# Side-chain replacements in an antibody Fv against a bacterial FeS-binding protein

A lysine on a helix of the target, a bacterial FeS-binding protein, lay where the two chains of the starting antibody Fv met, against a tryptophan and between acidic side chains. All structures were computed rather than measured, as was every judgement that binding rose, fell or stayed level.

Target sequence: MSNVRIHLTFPDIESRKPVIYEMGKTYNVITNIRRADMTEKTGWMDLEISGSDVDIDKAIDYLKNKKIMVSPIEGDVIE

Starting design: VH: QVQLVQSGPEVKKPGTSMKISCKASGFTLSDYSVQWVRQARGQRLEWIGWILGLSGNTNYAQKFQERVTITRDMSTSTAYMELSSLRSEDTAVYYCAAENYNIEAIGYWGQGTLVTVSS VL: DIQMTQSPSSLSASVGDRVTITCRASQSISSKLNWYQQKPGRAPKLLIYAASSLQSGVPSRFSGSGSGTDFTLTISSLQPEDFATYYCQQDLGPLITFGQGTKLEIK

A model of the two together, with the target as the first chain:
């Protein structure tokens, strides 16, 4: 089982935590929101994801398909 | 205020289907999941499945996978659970319940719908 | 599937007693465990979420503790209205599992 930390940037004011909750329910992963800030125009979040490498990859693809920018933190590798 | 109101009790014959509605008010379905749980008289709570409000994705307990369909209609803020091929052991009170994504726990429960399956 | 086992299955206690109910998960669920109270003929009611967080409107005599696989619900001073069945519930990943319940009878 792996543990990755990612920085998420949400594209607009419609960005919402429901996407993270639903991702955690849809894919067999454990999520931990470490920090977040949502402004009137954009928002960001530092998220920790734990699970199998396959399940983490599916969860990250889900976020990318929602047009959320995914960036690595502290040397974690994101494809 | 958040409220879940379920459709009324049903009496069904074996081999038929039943469908329960769960009308939500006081909140936006996209911020919640709707859970379905049943309880036969004197028995434990038994989880059936959920539907995610935003995506509409579903997941079902293995026991019900072949017989249950959970849907939702965003325009009426209503979730539905249909159970087919009914048997007498499906006699139970069926609850819908809303899980708040902030606390990851079921905070709101409907009043329950008694479904009786008998000849 | 993650199995949830509660202990005891039932118990009797007097008003004022301290009551402890345990719940064990078949694998680690972190702190994703919830406790519910159900009175006869009623829908369940959330007491504790995230293992130890008290739900709004729940009396402070209720508390939860634990993480990983072993969890505890405690009622510090039992009241007559606490007669009920208590369920733990895991909320890790896509599947939800309830424990078998603990029936609390008040003498």
């Amino acid at each position: 089982m792996s543990n990755v930390r990612i920085h998420l940037t949400f594209p607009d004011i419609e960005s919402r935590k429901p996407v993270i909750y639903e991702m955690g329910k849809t894919y067999n992963v454990i999520t931990n929101i470490r920090r977040a800030d949502m402004t009137e125009k954009t928002g960001w979040m530092d998220l920790e994801i734990s699970g199998s490498d396959v399940d983490i990859d599916k969860a990250i693809d889900y976020l990318k398909n929602k047009k959320i920018m995914v960036s690595p933190i502290e040397g974690d590798v994101i494809e | 205020q958040v409220q879940l109101v379920q459709s009324g009790p049903e009496v069904k014959k074996p081999g038929t289907s039943m469908k329960i509605s769960c009308k939500a008010s006081g909140f936006t379905l996209s911020d919640y999941s709707v859970q379905w749980v049943r309880q036969a008289r004197g028995q434990r709570l038994e989880w059936i499945g959920w539907i995610l409000g935003l995506s509409g994705n579903t997941n079902y307990a293995q026991k019900f996978q072949e017989r249950v369909t959970i849907t939702r209609d965003m325009s009426t803020s209503t979730a539905y659970m249909e159970l087919s091929s009914l048997r007498s052991e499906d006699t139970a009170v069926y609850y819908c319940a809303a899980e708040n994504y902030n606390i990851e726990a079921i905070g709101y429960w409907g009043q329950g719908t008694l479904v009786t399956v008998s000849s | 599937d993650i199995q949830m086992t509660q202990s005891p299955s039932s118990l009797s206690a007097s008003v004022g007693d301290r009551v402890t109910i345990t719940c064990r998960a078949s694998q680690s669920i972190s702190s994703k465990l919830n406790w519910y109270q159900q009175k006869p003929g009623r829908a369940p009611k959330l007491l504790i979420y995230a293992a130890s967080s008290l739900q709004s409107g729940v009396p402070s005599r209720f508390s939860g503790s634990g993480s990983g696989t072993d969890f505890t619900l405690t009622i510090s001073s039992l009241q007559p209205e606490d007669f009920a069945t208590y369920y733990c519930q895991q909320d890790l990943g896509p599947l939800i599992t309830f424990g078998q319940g603990t029936k609390l009878e008040i003498k």

Antibody residues carry the prefix H: (heavy chain) or L: (light chain), and target residues carry none. Numbering is sequential along each chain, not by an antibody scheme. Each step was made on the best design so far, the incumbent.

## Step 1: H:D31S/L:S30D

H:Asp31 in CDR-H1 formed a salt bridge with Arg16, while L:Ser30 in CDR-L1 had no lasting contact with the target. With H:D31S/L:S30D, the binder was predicted to bind about as tightly, and the starting design remained the incumbent.

H:Ser31 only grazed Pro18, and L:Asp30 found no stable partner. The lost salt bridge may have been worth little, as is common for charge pairs exposed to water.

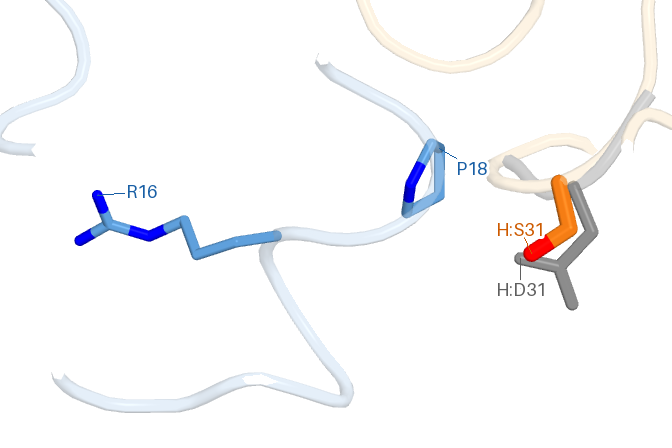
H:D31S is shown with the old side chain in gray, the new one in orange, and target residues Arg16 and Pro18 in blue. Each close-up shows one of several predicted models, with close polar atoms joined by dashes; the discussion ignores those that don't recur across predictions.

## Step 2: L:L92S

L:Leu92 in CDR-L3 rested against Ile30. When L:L92S was introduced, predicted binding improved, and the variant became the incumbent.

Serine still met Ile30. In addition, L:Lys32 now lay against Ile30 and hydrogen-bonded to the Thr31 backbone, and L:Pro94 reached Lys25, although H:Leu54 lost Val19. The smaller side chain probably let the light chain settle closer to the target's strand.

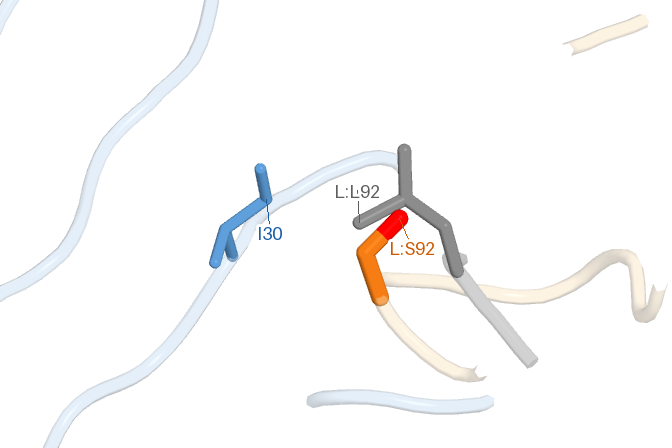
L:L92S is shown beside target residue Ile30.

## Step 3: H:L52K

H:Leu52 in CDR-H2 lay across Glu22 and Lys25 on the helix. There was reason to expect that H:L52K made binding much weaker, and it was set aside.

The complex could not be modelled with confidence, so the new contacts were unknown. Leucine had presumably covered the nonpolar stems of those target side chains, whereas lysine would bring a positive charge close to Lys25.

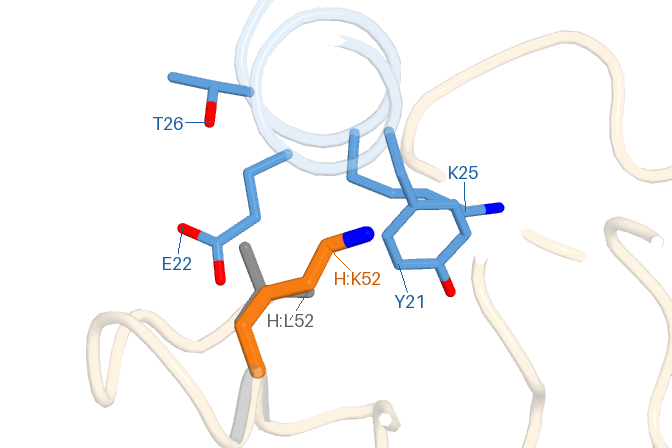
H:L52K is laid onto the earlier design's pose, near Tyr21, Glu22, Lys25 and Thr26.

## Step 4: H:L54F/L:S92L

H:Leu54 in CDR-H2 contacted Pro18 and Glu22, and L:Ser92 contacted Ile30. Versus the incumbent, H:L54F/L:S92L was predicted to bind worse and was not kept.

H:Phe54 retained both neighbours and made a backbone hydrogen bond to Glu22. L:Leu92 still touched Ile30, but L:Lys32 lost Ile30 and Thr31, and H:Glu99 no longer pressed against Tyr21. The undoing of step 2 was a plausible cause, though the phenylalanine was not tested alone.

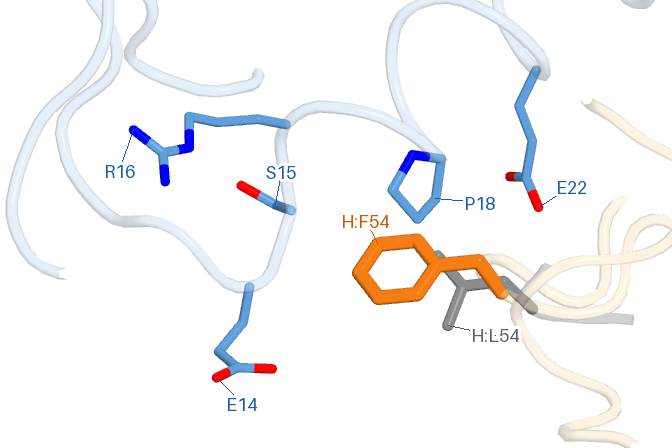
H:L54F is shown with Arg16, Pro18 and Glu22 among the nearby target residues.

## Step 5: H:L52E/L:S30F

H:Leu52 covered Glu22 and Lys25, and L:Ser30 now brushed Ile30. With H:L52E/L:S30F, the modelled binder appeared to bind far less tightly, and the incumbent stood.

No reliable binding arrangement emerged. Glutamate could have been repelled by Glu22, and together with step 3 this suggested that H:52 suited neither charge. Crowding by L:Phe30 could also have contributed.

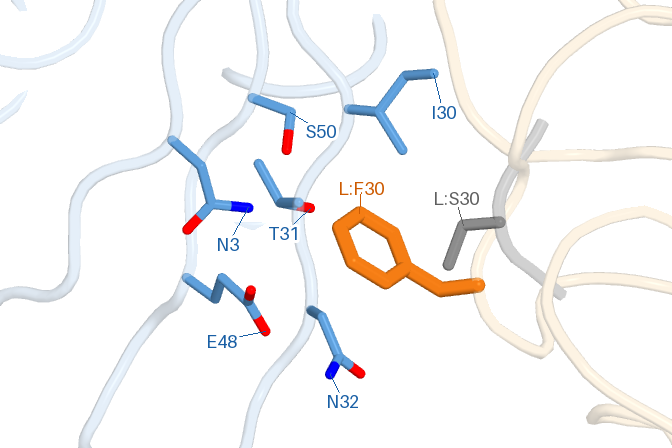
L:S30F is shown with target residues including Ile30, Thr31, Asn32 and Ser50.

## Step 6: H:D31L/L:S30G

In the incumbent, H:Asp31 made only glancing contact with Pro18, as did L:Ser30 with Ile30. When H:D31L/L:S30G was introduced, computed binding declined sharply, and both replacements were dropped.

Neither new residue engaged the target consistently, and L:Lys32 lost its packing against Ile30. These small changes did not explain so large a decline. An exposed leucine or a CDR-L1 loosened by glycine were possible causes.

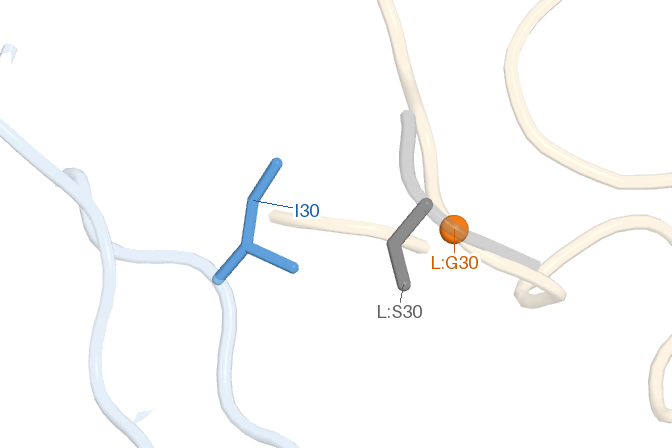
L:S30G is shown near target residue Ile30.

## Step 7: H:S55T/L:P94Y

H:Ser55 in CDR-H2 hydrogen-bonded to Glu22 through its backbone and side chain, while L:Pro94 in CDR-L3 sat against Lys25, Tyr27 and Asn28. H:S55T/L:P94Y was expected to make binding weaker and was not carried forward.

H:Thr55 held no persistent contact, and H:Leu54 lost its packing with Glu22, although H:Leu52 gained Tyr21. L:Tyr94 met Lys25 and Thr26 but left Tyr27 and Asn28. Threonine's branching may have disturbed the turn that held Glu22, or tyrosine may have fitted the target's loop poorly.

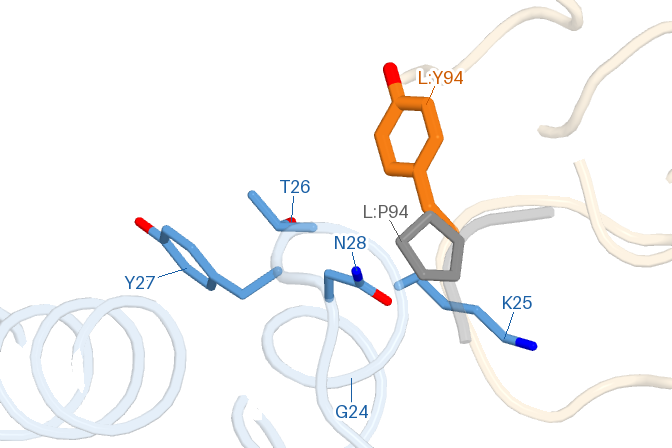
L:P94Y is shown alongside the target segment from Gly24 to Asn28.

## Step 8: L:K32E

L:Lys32 in CDR-L1 ran along Ile30 and hydrogen-bonded to the Thr31 backbone. Versus the incumbent, L:K32E was predicted to bind far worse and was discarded.

The variant could not be placed reliably on the target. Lysine offers a long nonpolar stem and an amine that can donate to a backbone carbonyl. The shorter glutamate cannot donate that bond and reverses the charge, which probably accounted for the loss.

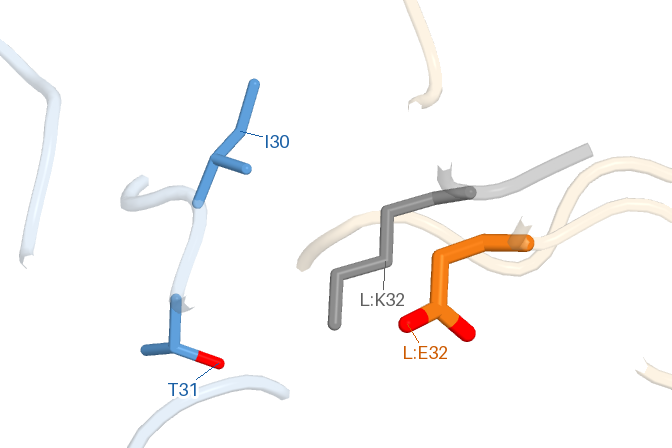
L:K32E is shown with target residues Ile30 and Thr31.

## Step 9: H:L52M/H:Y101H

H:Leu52 contacted Glu22 and Lys25, and H:Tyr101 in CDR-H3 spanned Lys17, Pro18 and Tyr21. With H:L52M/H:Y101H, the binder was predicted to bind less tightly, leaving the incumbent in place.

H:Met52 kept leucine's partners and added Tyr21, but Glu22 lost its packing with H:Leu54 and its bond to the H:Ser55 backbone. H:His101 no longer reached Lys17. Either a shifted CDR-H2 or the smaller ring could have been responsible.

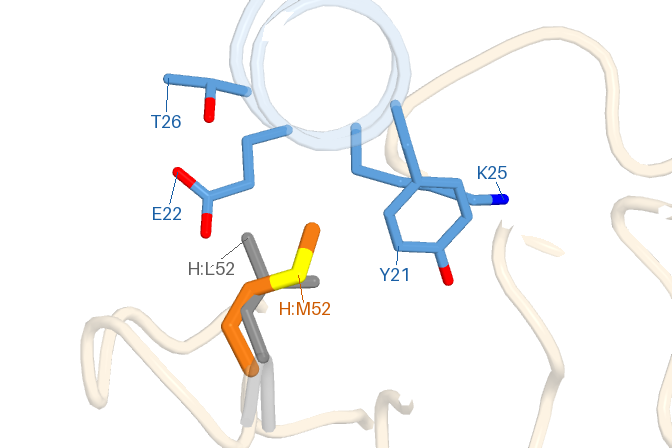
H:L52M is shown with Tyr21, Glu22, Lys25 and Thr26 of the target.

## Step 10: H:L54Y/L:S30Q

H:Leu54 lay against Pro18 and Glu22, and L:Ser30 only skimmed Ile30. When H:L54Y/L:S30Q was introduced, predicted binding improved, and both replacements entered the incumbent.

H:Tyr54 kept those partners and made a backbone hydrogen bond to Glu22. L:Gln30 rested on Ile30 and hydrogen-bonded to Asn32 and Ser50. Its longer reach and amide tip seemed well suited to these polar strand residues, but its share of the gain could not be separated from tyrosine's.

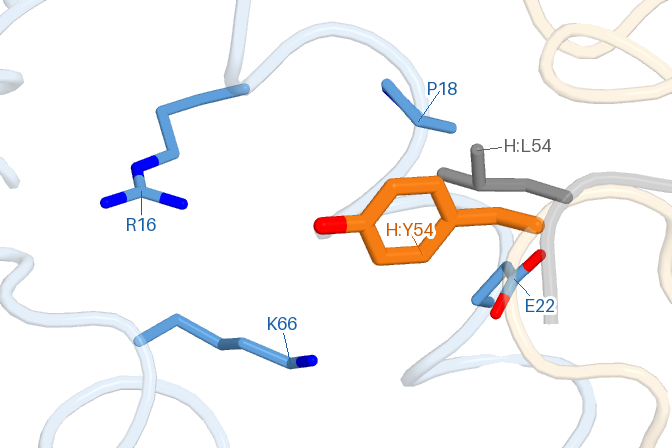
H:L54Y is shown with target residues Arg16, Pro18, Glu22 and Lys66.

## Step 11: L:P94H

L:Pro94 touched Lys25, Tyr27 and Asn28, where the helix gave way to a loop. There was reason to expect that L:P94H made binding neither appreciably stronger nor weaker, so proline stayed.

Histidine kept Lys25 and Asn28 but lost Tyr27, suggesting that neither the proline ring nor its Tyr27 contact was essential.

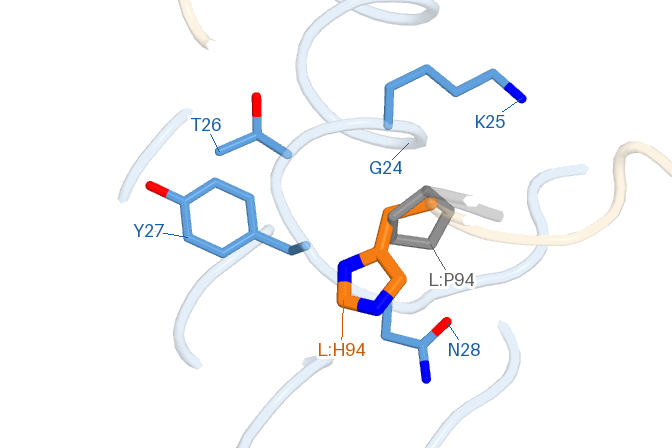
L:P94H is shown beside target residues Gly24 through Asn28.

## Step 12: L:D91G/L:I96T

In CDR-L3, L:Asp91 formed a salt bridge with Lys25, which L:Ile96 touched only lightly. Versus the incumbent, L:D91G/L:I96T was computed to bind better, and the pair was adopted.

L:Gly91 made a backbone hydrogen bond to Lys25, while L:Thr96 remained marginal. L:Gly93 traded its bond to Lys25 for a backbone-to-backbone bond with Gly24, as L:Ser92 released Ile30 and L:Pro94 released Lys25. The replacements together may have let the loop adopt a better backbone fit, with H:Glu99 in CDR-H3 still balancing the charge of Lys25.

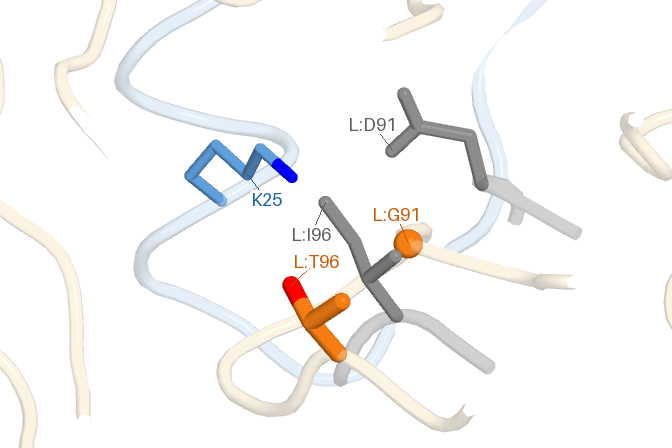
L:D91G/L:I96T is shown around target residue Lys25.

## Step 13: H:Y101D/L:G93T

H:Tyr101 now covered Lys17 and Tyr21, and L:Gly93 was bonded to the Gly24 backbone. With H:Y101D/L:G93T, the modelled binder appeared to bind less tightly, and neither replacement was retained.

H:Asp101 kept only Tyr21 and formed no salt bridge with Lys17. L:Thr93 lost the Gly24 bond and merely grazed Asn28, although L:Ser92 regained Ile30. Loss of aromatic surface and loss of the backbone bond were both plausible costs.

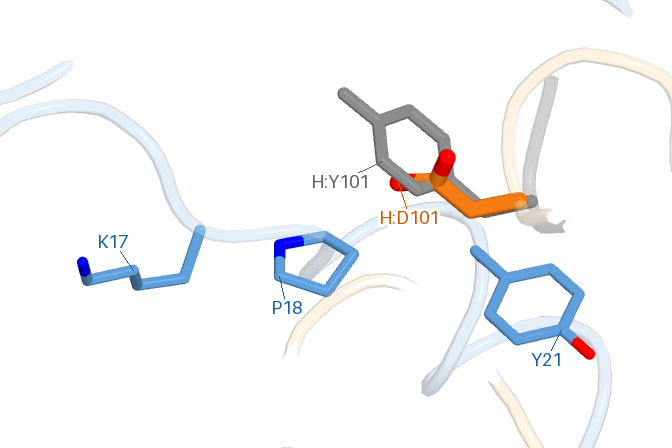
H:Y101D is shown with Lys17, Pro18 and Tyr21 of the target.

## Step 14: L:G93R

L:Gly93 met Gly24 backbone to backbone. When L:G93R was introduced, predicted binding declined, and glycine remained.

Arginine hydrogen-bonded to Asn28 and lay against Ile30, but the Gly24 bond disappeared. This single replacement suggested that the close approach allowed by glycine outweighed the new side-chain contacts.

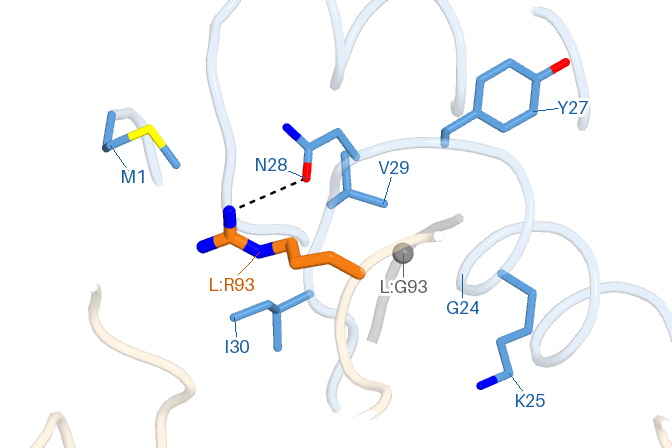
L:G93R is shown with target residues including Gly24, Asn28 and Ile30.

## Step 15: H:S55A/H:Y101L

H:Ser55 hydrogen-bonded to Glu22, and H:Tyr101 rested on Lys17 and Tyr21. H:S55A/H:Y101L was expected to make binding weaker, and the incumbent was unchanged.

H:Ala55, lacking a hydroxyl, scarcely reached Glu22, and H:Leu101 contacted Tyr21 and Lys25. Tyr21 gained H:Asn102 as a neighbour but lost its contacts with H:Ser33 and its hydrogen bond to H:Glu99. Disrupted polar bonding around Glu22, Tyr21 or both probably underlay the decline.

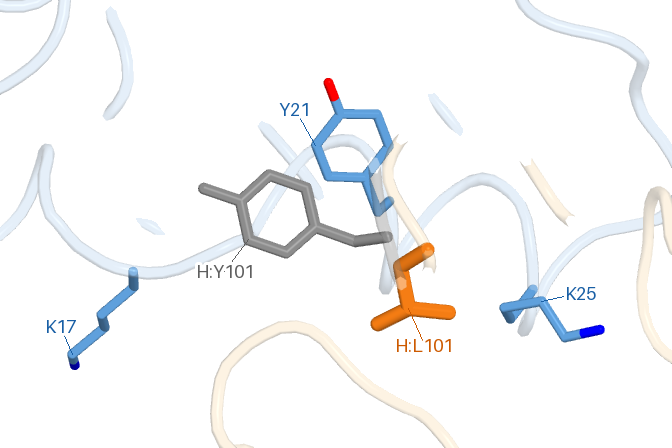
H:Y101L is shown with target residues Lys17, Tyr21 and Lys25.

## Step 16: L:Q30L/L:G93T

L:Gln30 lay on Ile30 and bonded to Asn32 and Ser50, while L:Gly93 bonded to Gly24. Versus the incumbent, L:Q30L/L:G93T was predicted to bind worse and was not adopted.

Both new residues contacted Ile30, and L:Pro94 regained Lys25, but the bonds to Asn32, Ser50 and Gly24 were gone. Added packing apparently did not compensate for them, although the two replacements were not separated.

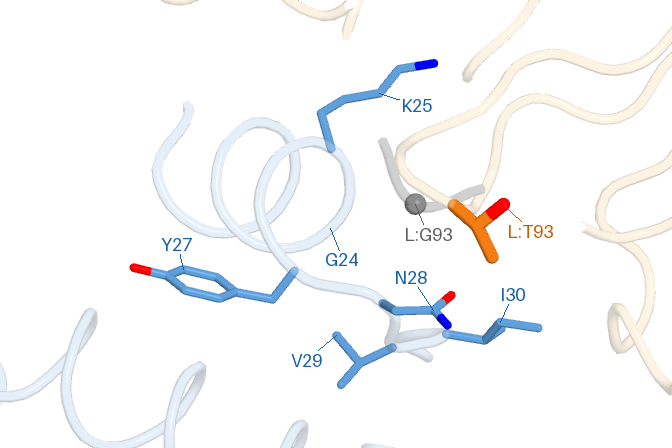
L:G93T is shown with target residues including Gly24, Lys25, Asn28 and Ile30.

## The final design

The best design was the incumbent from step 12, carrying H:L54Y/L:S30Q/L:D91G/L:L92S/L:I96T. It was predicted to bind far better than the starting design, and its interface was modelled with confidence.

Final design: VH: QVQLVQSGPEVKKPGTSMKISCKASGFTLSDYSVQWVRQARGQRLEWIGWILGYSGNTNYAQKFQERVTITRDMSTSTAYMELSSLRSEDTAVYYCAAENYNIEAIGYWGQGTLVTVSS VL: DIQMTQSPSSLSASVGDRVTITCRASQSIQSKLNWYQQKPGRAPKLLIYAASSLQSGVPSRFSGSGSGTDFTLTISSLQPEDFATYYCQQGSGPLTTFGQGTKLEIK

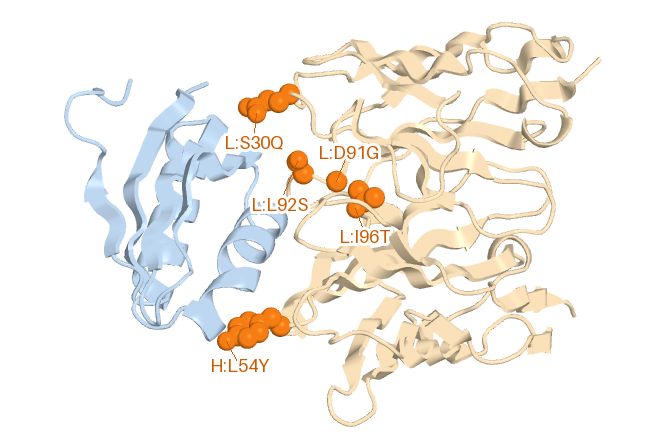
The whole final complex is shown with the target in pale blue, the binder in pale orange and the side chains that differ from the start as orange spheres.

## What the predictions favored

Along the target's helix, the predictions favored nonpolar cover combined with well-placed polar groups: leucine at H:52 over Glu22 and Lys25, a small hydroxyl at H:55 for Glu22, and a large aromatic ring at H:101 over Lys17 and Tyr21. Tyrosine was accommodated at H:54 against Pro18. H:Ser33 and H:Glu99 held Tyr21, while H:Trp50 and H:Glu99 held Lys25, though these antibody positions were never varied.

Along the adjoining loop and strands, they favored long hydrogen-bonding side chains in CDR-L1, with glutamine at L:30 reaching Asn32 and Ser50, and lysine at L:32 reaching Ile30 and Thr31. CDR-L3 fared best with small residues at L:91 to L:93, which appeared to let its backbone bond to Gly24 and Lys25. L:94 accepted proline or histidine.

Single replacements argued against lysine at H:52, glutamate at L:32, leucine at L:92 and arginine at L:93. Paired replacements argued, less directly, against an acid at H:52, smaller residues at H:101, loss of serine at H:55, and leucine at H:31 combined with glycine at L:30. The salt bridges from H:Asp31 and L:Asp91 were each given up in a variant with no predicted loss, so close fit and hydrogen-bond geometry seemed better guides than preserving every charge pair.